Shaping a nanobody interface against a Nudix hydrolase domain

The site on this Nudix hydrolase domain-containing protein posed a mixed chemical problem. Lysines and glutamates lay close together, so a side chain attracted to one risked repulsion from another, while nearby tryptophans, prolines and methionines offered nonpolar surface to cover. The binder was a 124-residue nanobody. All structures and binding outcomes here were predicted by computation, not measured.

Target sequence: MTVKRSAGLLLFRTSGGTLEVLIAHMGGPAWASRDAGAWSVPKGEYEADETPEAAARREFVEELGLPAPDGEPVPLGETRQASGKIVTVWAVEADLDPAAVVPGTFTMEWPRGSGRSREFPEVDRVAWFTPEEAAPRLVSGQQVFLERLAEYVRGRDEG

Starting nanobody: QVQLQESGGGLVQPGGSLRLSCAASGFTFSDYIMSWVRQAPGEGREWVSDIAGVDGETFYADSVKGRFTIARDNVKNTLYLLMDSLKSDDTAVYYCARYKADEDDRSSLEFDHWGQGTQVTVSS

This is the structural model for those sequences.
């Protein structure tokens, strides 16, 4: 029985003294009508032949269409989602203009049974939020990464 | 625990009407695309209709368009299928289904929960 693993890259910045994180709203018909719980750290599943950090950078490029930033990655560790999936996240301090995102796409039959193939963006919005704003938006289970990032930033600023 | 329970099936004459209900519990109903799927004897499952969560956008298989109406009540956590102008070809077990929400697999149209079904029989 194989546990699924997903890895992601959480960009953060300080804007006017305020911590912000970059998250993405998932595209396609399963997600388009949802806001709460419909945003995610850019991430994706990977297999045993790929390291989690490599997967995080690959998925960032695939979803956002931009190079993953070069900054020193901060490990935020793992969490287990209710599904049993294990999610691993690194944070990178960087700035990114959401208007510059050129999302990757996927194709599926939609509407179902129509025989019509449609193309959808992997993510349909990207935005910077404070952790307070991000928490209700993120898929359940990802909120822990906001807490861990805040702890890291506080420790850095105090030291 | 996610639960979906259909009701409202029965025996009806050609040209008749039925209203199916699906009571949902154990999850935030308005967050999910909900679906009706049917299975005639000896056949595979056939998608009938979808309804999106909050905005309520609806979609229909060509075989039922103009005759069936999907609706939802997000206060009562109930999904409906209003079936008019029923034909013998509509005879099937009708299932309420919930689309899987997997943030890493956005192209999937898999259902992760099904009801036990309700029988609709259109007599000749």

Residues were numbered sequentially along each chain, without an antibody numbering scheme. Each candidate carried replacements in the binder and was compared with the reference, the best design up to that point, initially the starting nanobody.

The first candidate combined G53→L + F59→V in CDR2 with A101→V + D104→A in CDR3. On the target, G53 had grazed S33, F59 had rested on W110 and P111, and A101 on W31. D104 had hydrogen-bonded to target S6 and formed salt bridges with K43 and K85, close to the like-charged E45. This candidate was predicted to bind far more weakly, with no reliable pose. Losing the carboxylate and the aromatic ring may have hurt, but the effects could not be separated.

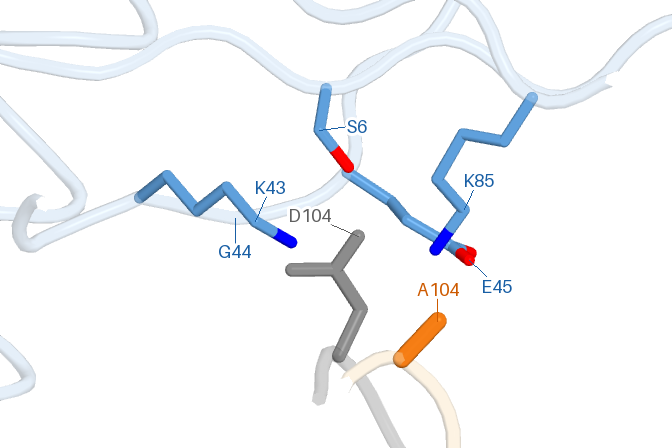
Binder D104→A beside target S6, K43, E45 and K85, with the old side chain gray, the new one orange and target residues blue. The close-ups each come from a single predicted structure, whose polar contacts are dashed; the text follows the consensus of the predictions, so the two can differ.

Next came A101→L + E103→H + S107→W + F111→Q, all in CDR3. A101 had touched target W31, S107 target F106 and M108, and F111 target R112. E103 had lain against target M26, W31 and V139, paired with K43 and hydrogen-bonded to Q81. The nanobody was predicted to bind much more weakly and could not be placed with confidence. Removing an acid beside a lysine was one plausible cause.

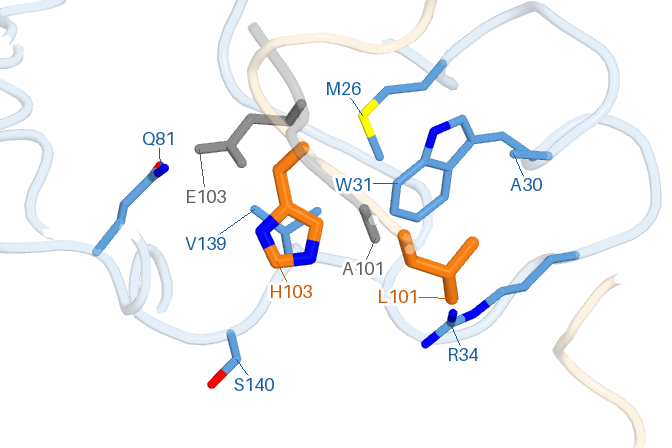
Binder E103→H + A101→L near target M26, W31, R34, Q81 and V139.

A101→L was then tried alone, where alanine had met target W31. Predicted binding was about the same, and the reference stayed. Leucine reached target A30 as well as W31, so there appeared to be room for it, and it was unlikely to explain the preceding loss by itself.

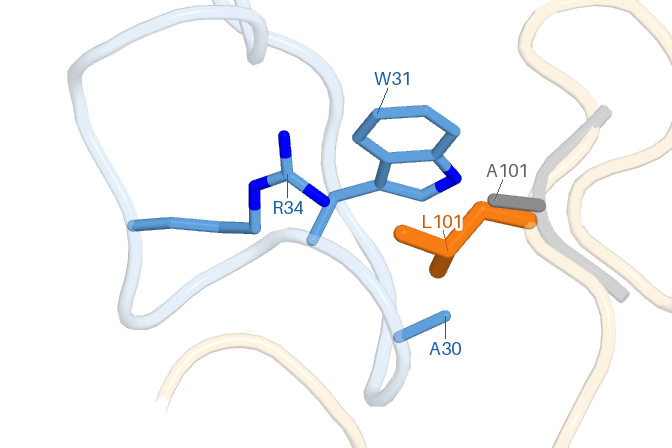
Binder A101→L beside target A30, W31 and R34.

D31→E + I33→L + G53→S + E103→S spanned all three CDRs. In CDR1, D31 had leaned on target R34 and I33 on target P29, while G53 sat near target S33 and E103 paired with target K43. The combination was predicted to bind more weakly. No dependable pose emerged, although serine could not have preserved the glutamate's salt bridge.

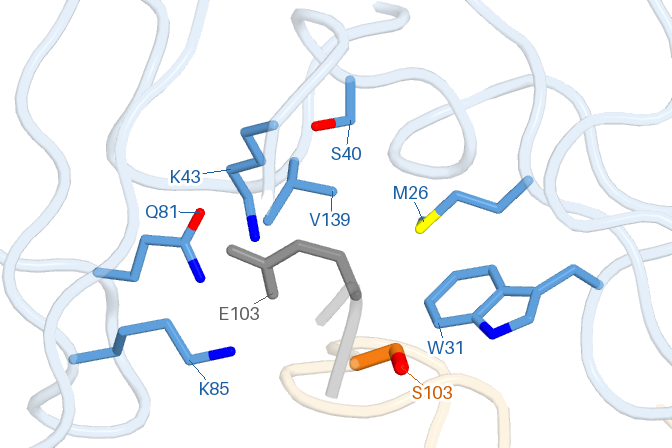
Binder E103→S among target M26, W31, K43, Q81 and V139.

Another candidate carried D31→Q + Y99→D + S107→Q + L109→Y. D31 had contacted target R34, and S107 target F106 and M108. In CDR3, Y99 had hydrogen-bonded to target R112, and L109 had covered target M108, W110 and R112, bonding to the arginine through its backbone. It was predicted to bind far more weakly, and its placement was uncertain. Tyrosine may have fitted poorly in the leucine's space, but that replacement was never isolated.

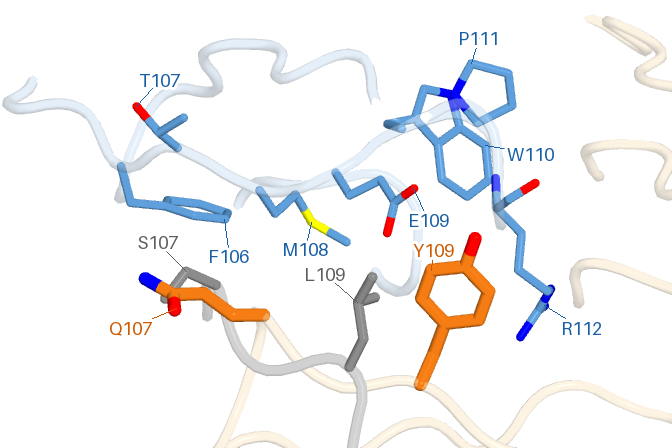
Binder L109→Y + S107→Q near target F106, M108, W110 and R112.

E110→M changed a CDR3 glutamate that had only brushed target R112. With it, the nanobody was predicted to bind more weakly. Methionine made equally little contact, but binder Y99 lost its hydrogen bond to target R112 and binder D102 moved away from target K85 and E45, suggesting an indirect effect on loop shape.

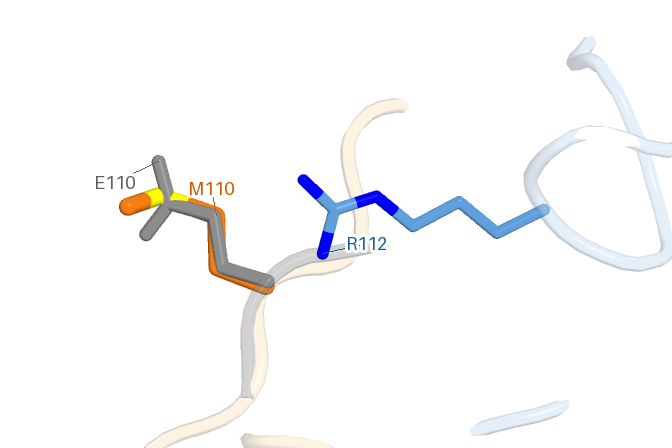
Binder E110→M near target R112, with the old binder laid onto the new pose.

Y99→P removed the tyrosine that had lain against target R112 and hydrogen-bonded to it. This candidate was predicted to bind more tightly and became the reference. Proline scarcely reached the arginine, which now formed a salt bridge with binder D50. Binder V54 gained a backbone hydrogen bond to target S33, and binder L109 reached target A30, although binder D102 lost its salt bridge to target K85. Removing the large ring probably let the interface settle differently and gave the arginine a charged partner.

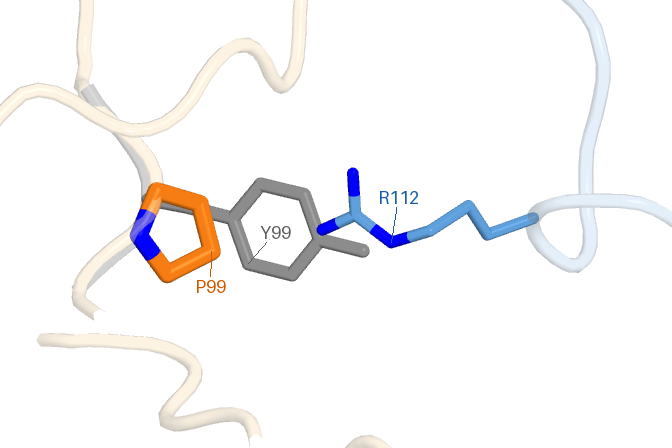
Binder Y99→P near target R112, with the old binder superimposed on the new pose.

On that background, S107→W enlarged the serine lying against target F106 and M108. The result was predicted to bind more weakly. Tryptophan touched target F106 and E122 but not M108, and binder E103, R106 and L109 each lost some packing. Its bulk apparently displaced its neighbours, outweighing a new backbone hydrogen bond between binder R106 and target W31.

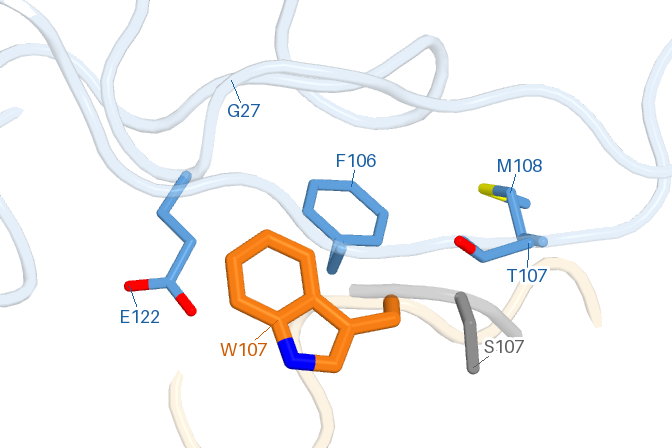
Binder S107→W beside target F106, M108 and E122.

A52→M + A101→Q + S107→A + F111→N followed. A52, in CDR2, had lacked a steady contact; on the target, A101 had touched W31 and R34, S107 had met F106 and M108, and F111 had met R112. Predicted to bind more tightly, this candidate became the reference with all four replacements. Methionine covered target P29 and W110, while glutamine kept the W31 contact and hydrogen-bonded to target R34 and the backbone of A30. Binder positions 107 and 111 made less contact than before. The added packing and hydrogen bonds plausibly helped, but no single replacement could be credited.

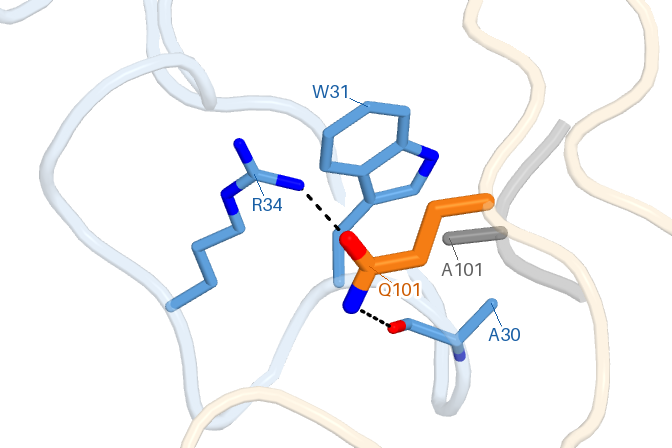
Binder A101→Q beside target A30, W31 and R34.

I33→V shortened the CDR1 side chain resting on target P29. The valine version was predicted to bind more weakly. It only skimmed target P29 and A30, suggesting that isoleucine's extra carbon was needed to reach the proline ring.

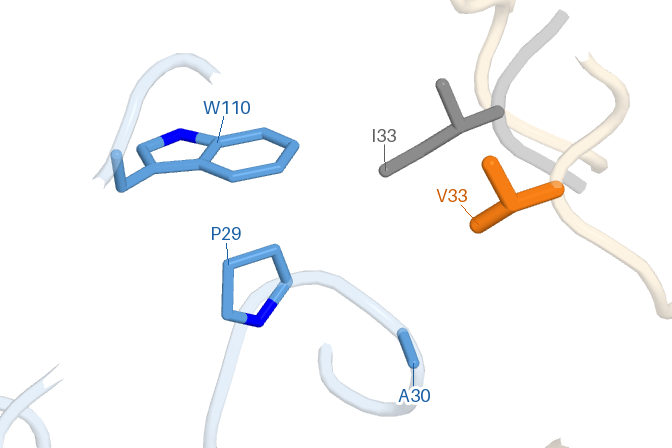
Binder I33→V near target P29, A30 and W110.

F59→M exchanged the ring lying on target W110 and P111 for a flexible chain. The prediction was that it would bind more weakly. Methionine kept both partners, but binder I33 lost its packing against target P29. A flat, rigid ring may have supported this patch better.

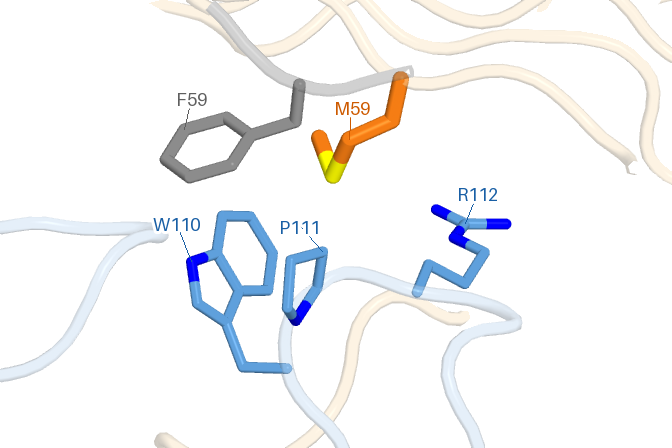
Binder F59→M beside target W110, P111 and R112.

D102→W replaced a CDR3 aspartate that by then made only glancing contact with target W31. This nanobody was predicted to bind far more weakly. Tryptophan added no real contact of its own. Binder Y32 reached target R34, but binder D31 and Q101 lost their polar bonds to that arginine, and binder L109 lost its backbone bond to target R112. The bulky ring probably disturbed the loop's arrangement.

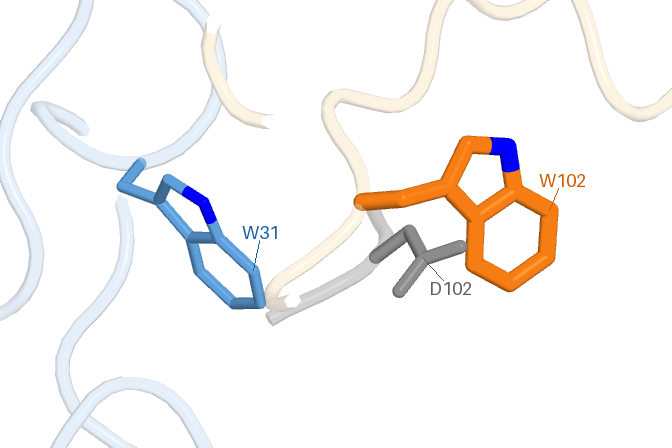
Binder D102→W near target W31.

T58→A altered a CDR2 residue with no steady target contact. The candidate was predicted to bind more tightly and was carried forward as the reference. Alanine made no steady contact either, so the contacts did not explain the gain.

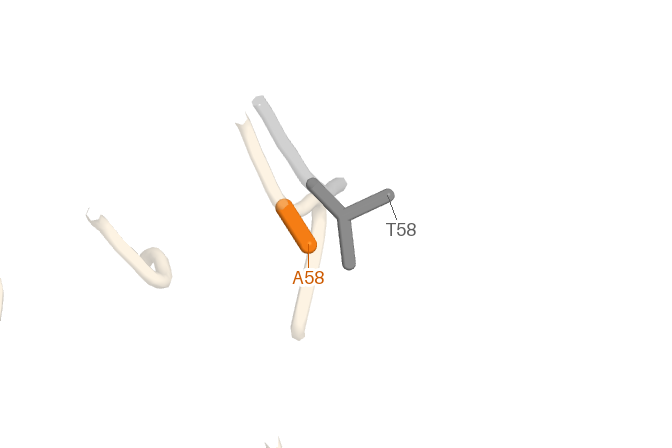
Binder T58→A, with no target residue close enough to be drawn.

F59→W put a larger ring where phenylalanine had met target W110 and P111. It was predicted to bind more weakly. Both contacts persisted, and binder D104 gained a hydrogen bond to target S6, leaving no evident cause. Together with the methionine result, this hinted that phenylalanine's particular shape suited the patch.

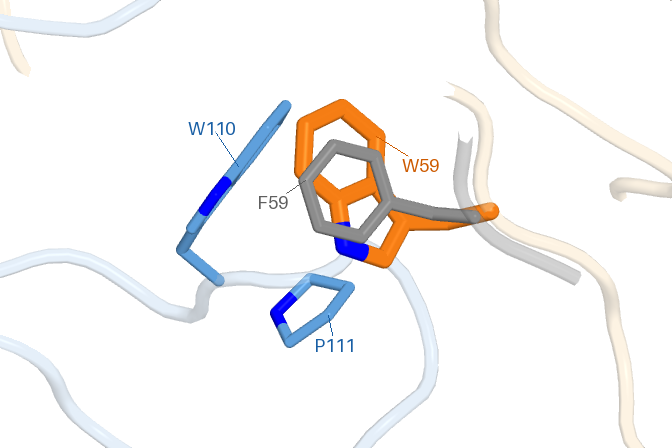
Binder F59→W beside target W110 and P111.

R106→P removed a CDR3 arginine that had lain against target M26 and F106, formed salt bridges with E63 and E122, and hydrogen-bonded to the E122 backbone. Predicted binding was essentially unchanged, so the reference was kept. Proline retained only target F106, while binder Q101 gained packing on target A30 and binder D104 lost its salt bridge to target K43 and its packing on E45. The contacts did not explain why so much could be lost at so little cost.

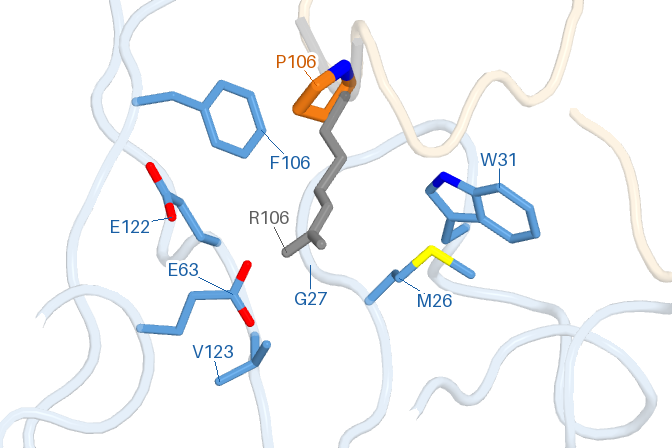
Binder R106→P among target M26, E63, F106 and E122.

The best design overall carried A52→M + T58→A + Y99→P + A101→Q + S107→A + F111→N. It had a confidently modelled interface and was predicted to bind far more tightly than the starting nanobody.

Final nanobody: QVQLQESGGGLVQPGGSLRLSCAASGFTFSDYIMSWVRQAPGEGREWVSDIMGVDGEAFYADSVKGRFTIARDNVKNTLYLLMDSLKSDDTAVYYCARPKQDEDDRASLENDHWGQGTQVTVSS

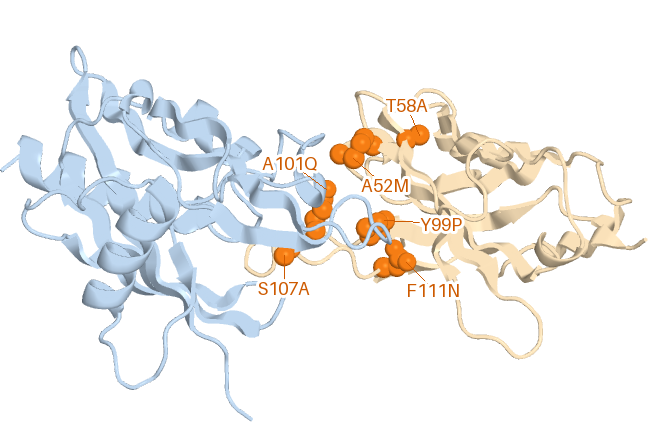
The whole final complex, with the target pale blue, the binder pale orange and side chains that differ from the start as orange spheres.

For this target, the predictions favored nonpolar cover over P29, M108, W110 and P111, supplied by binder I33, M52, F59 and L109. They favored proline over tyrosine at binder position 99, with binder D50 pairing with target R112, and alanine at binder position 58 for reasons unseen. The best design also kept the acids E103 and D104 facing the target's lysines and used Q101 to bond with target A30 and R34, although these choices, like M52 and L109, were tested only in combinations. Binder position 101 tolerated leucine, and 106 tolerated proline despite the arginine's salt bridges.

The predictions favored keeping binder position 107 small and argued against tryptophan at 102 or 107, shortening I33, or exchanging F59 for methionine or tryptophan. They also favored retaining binder D102 and E110, which hardly touched the target yet appeared to support the contacts around them.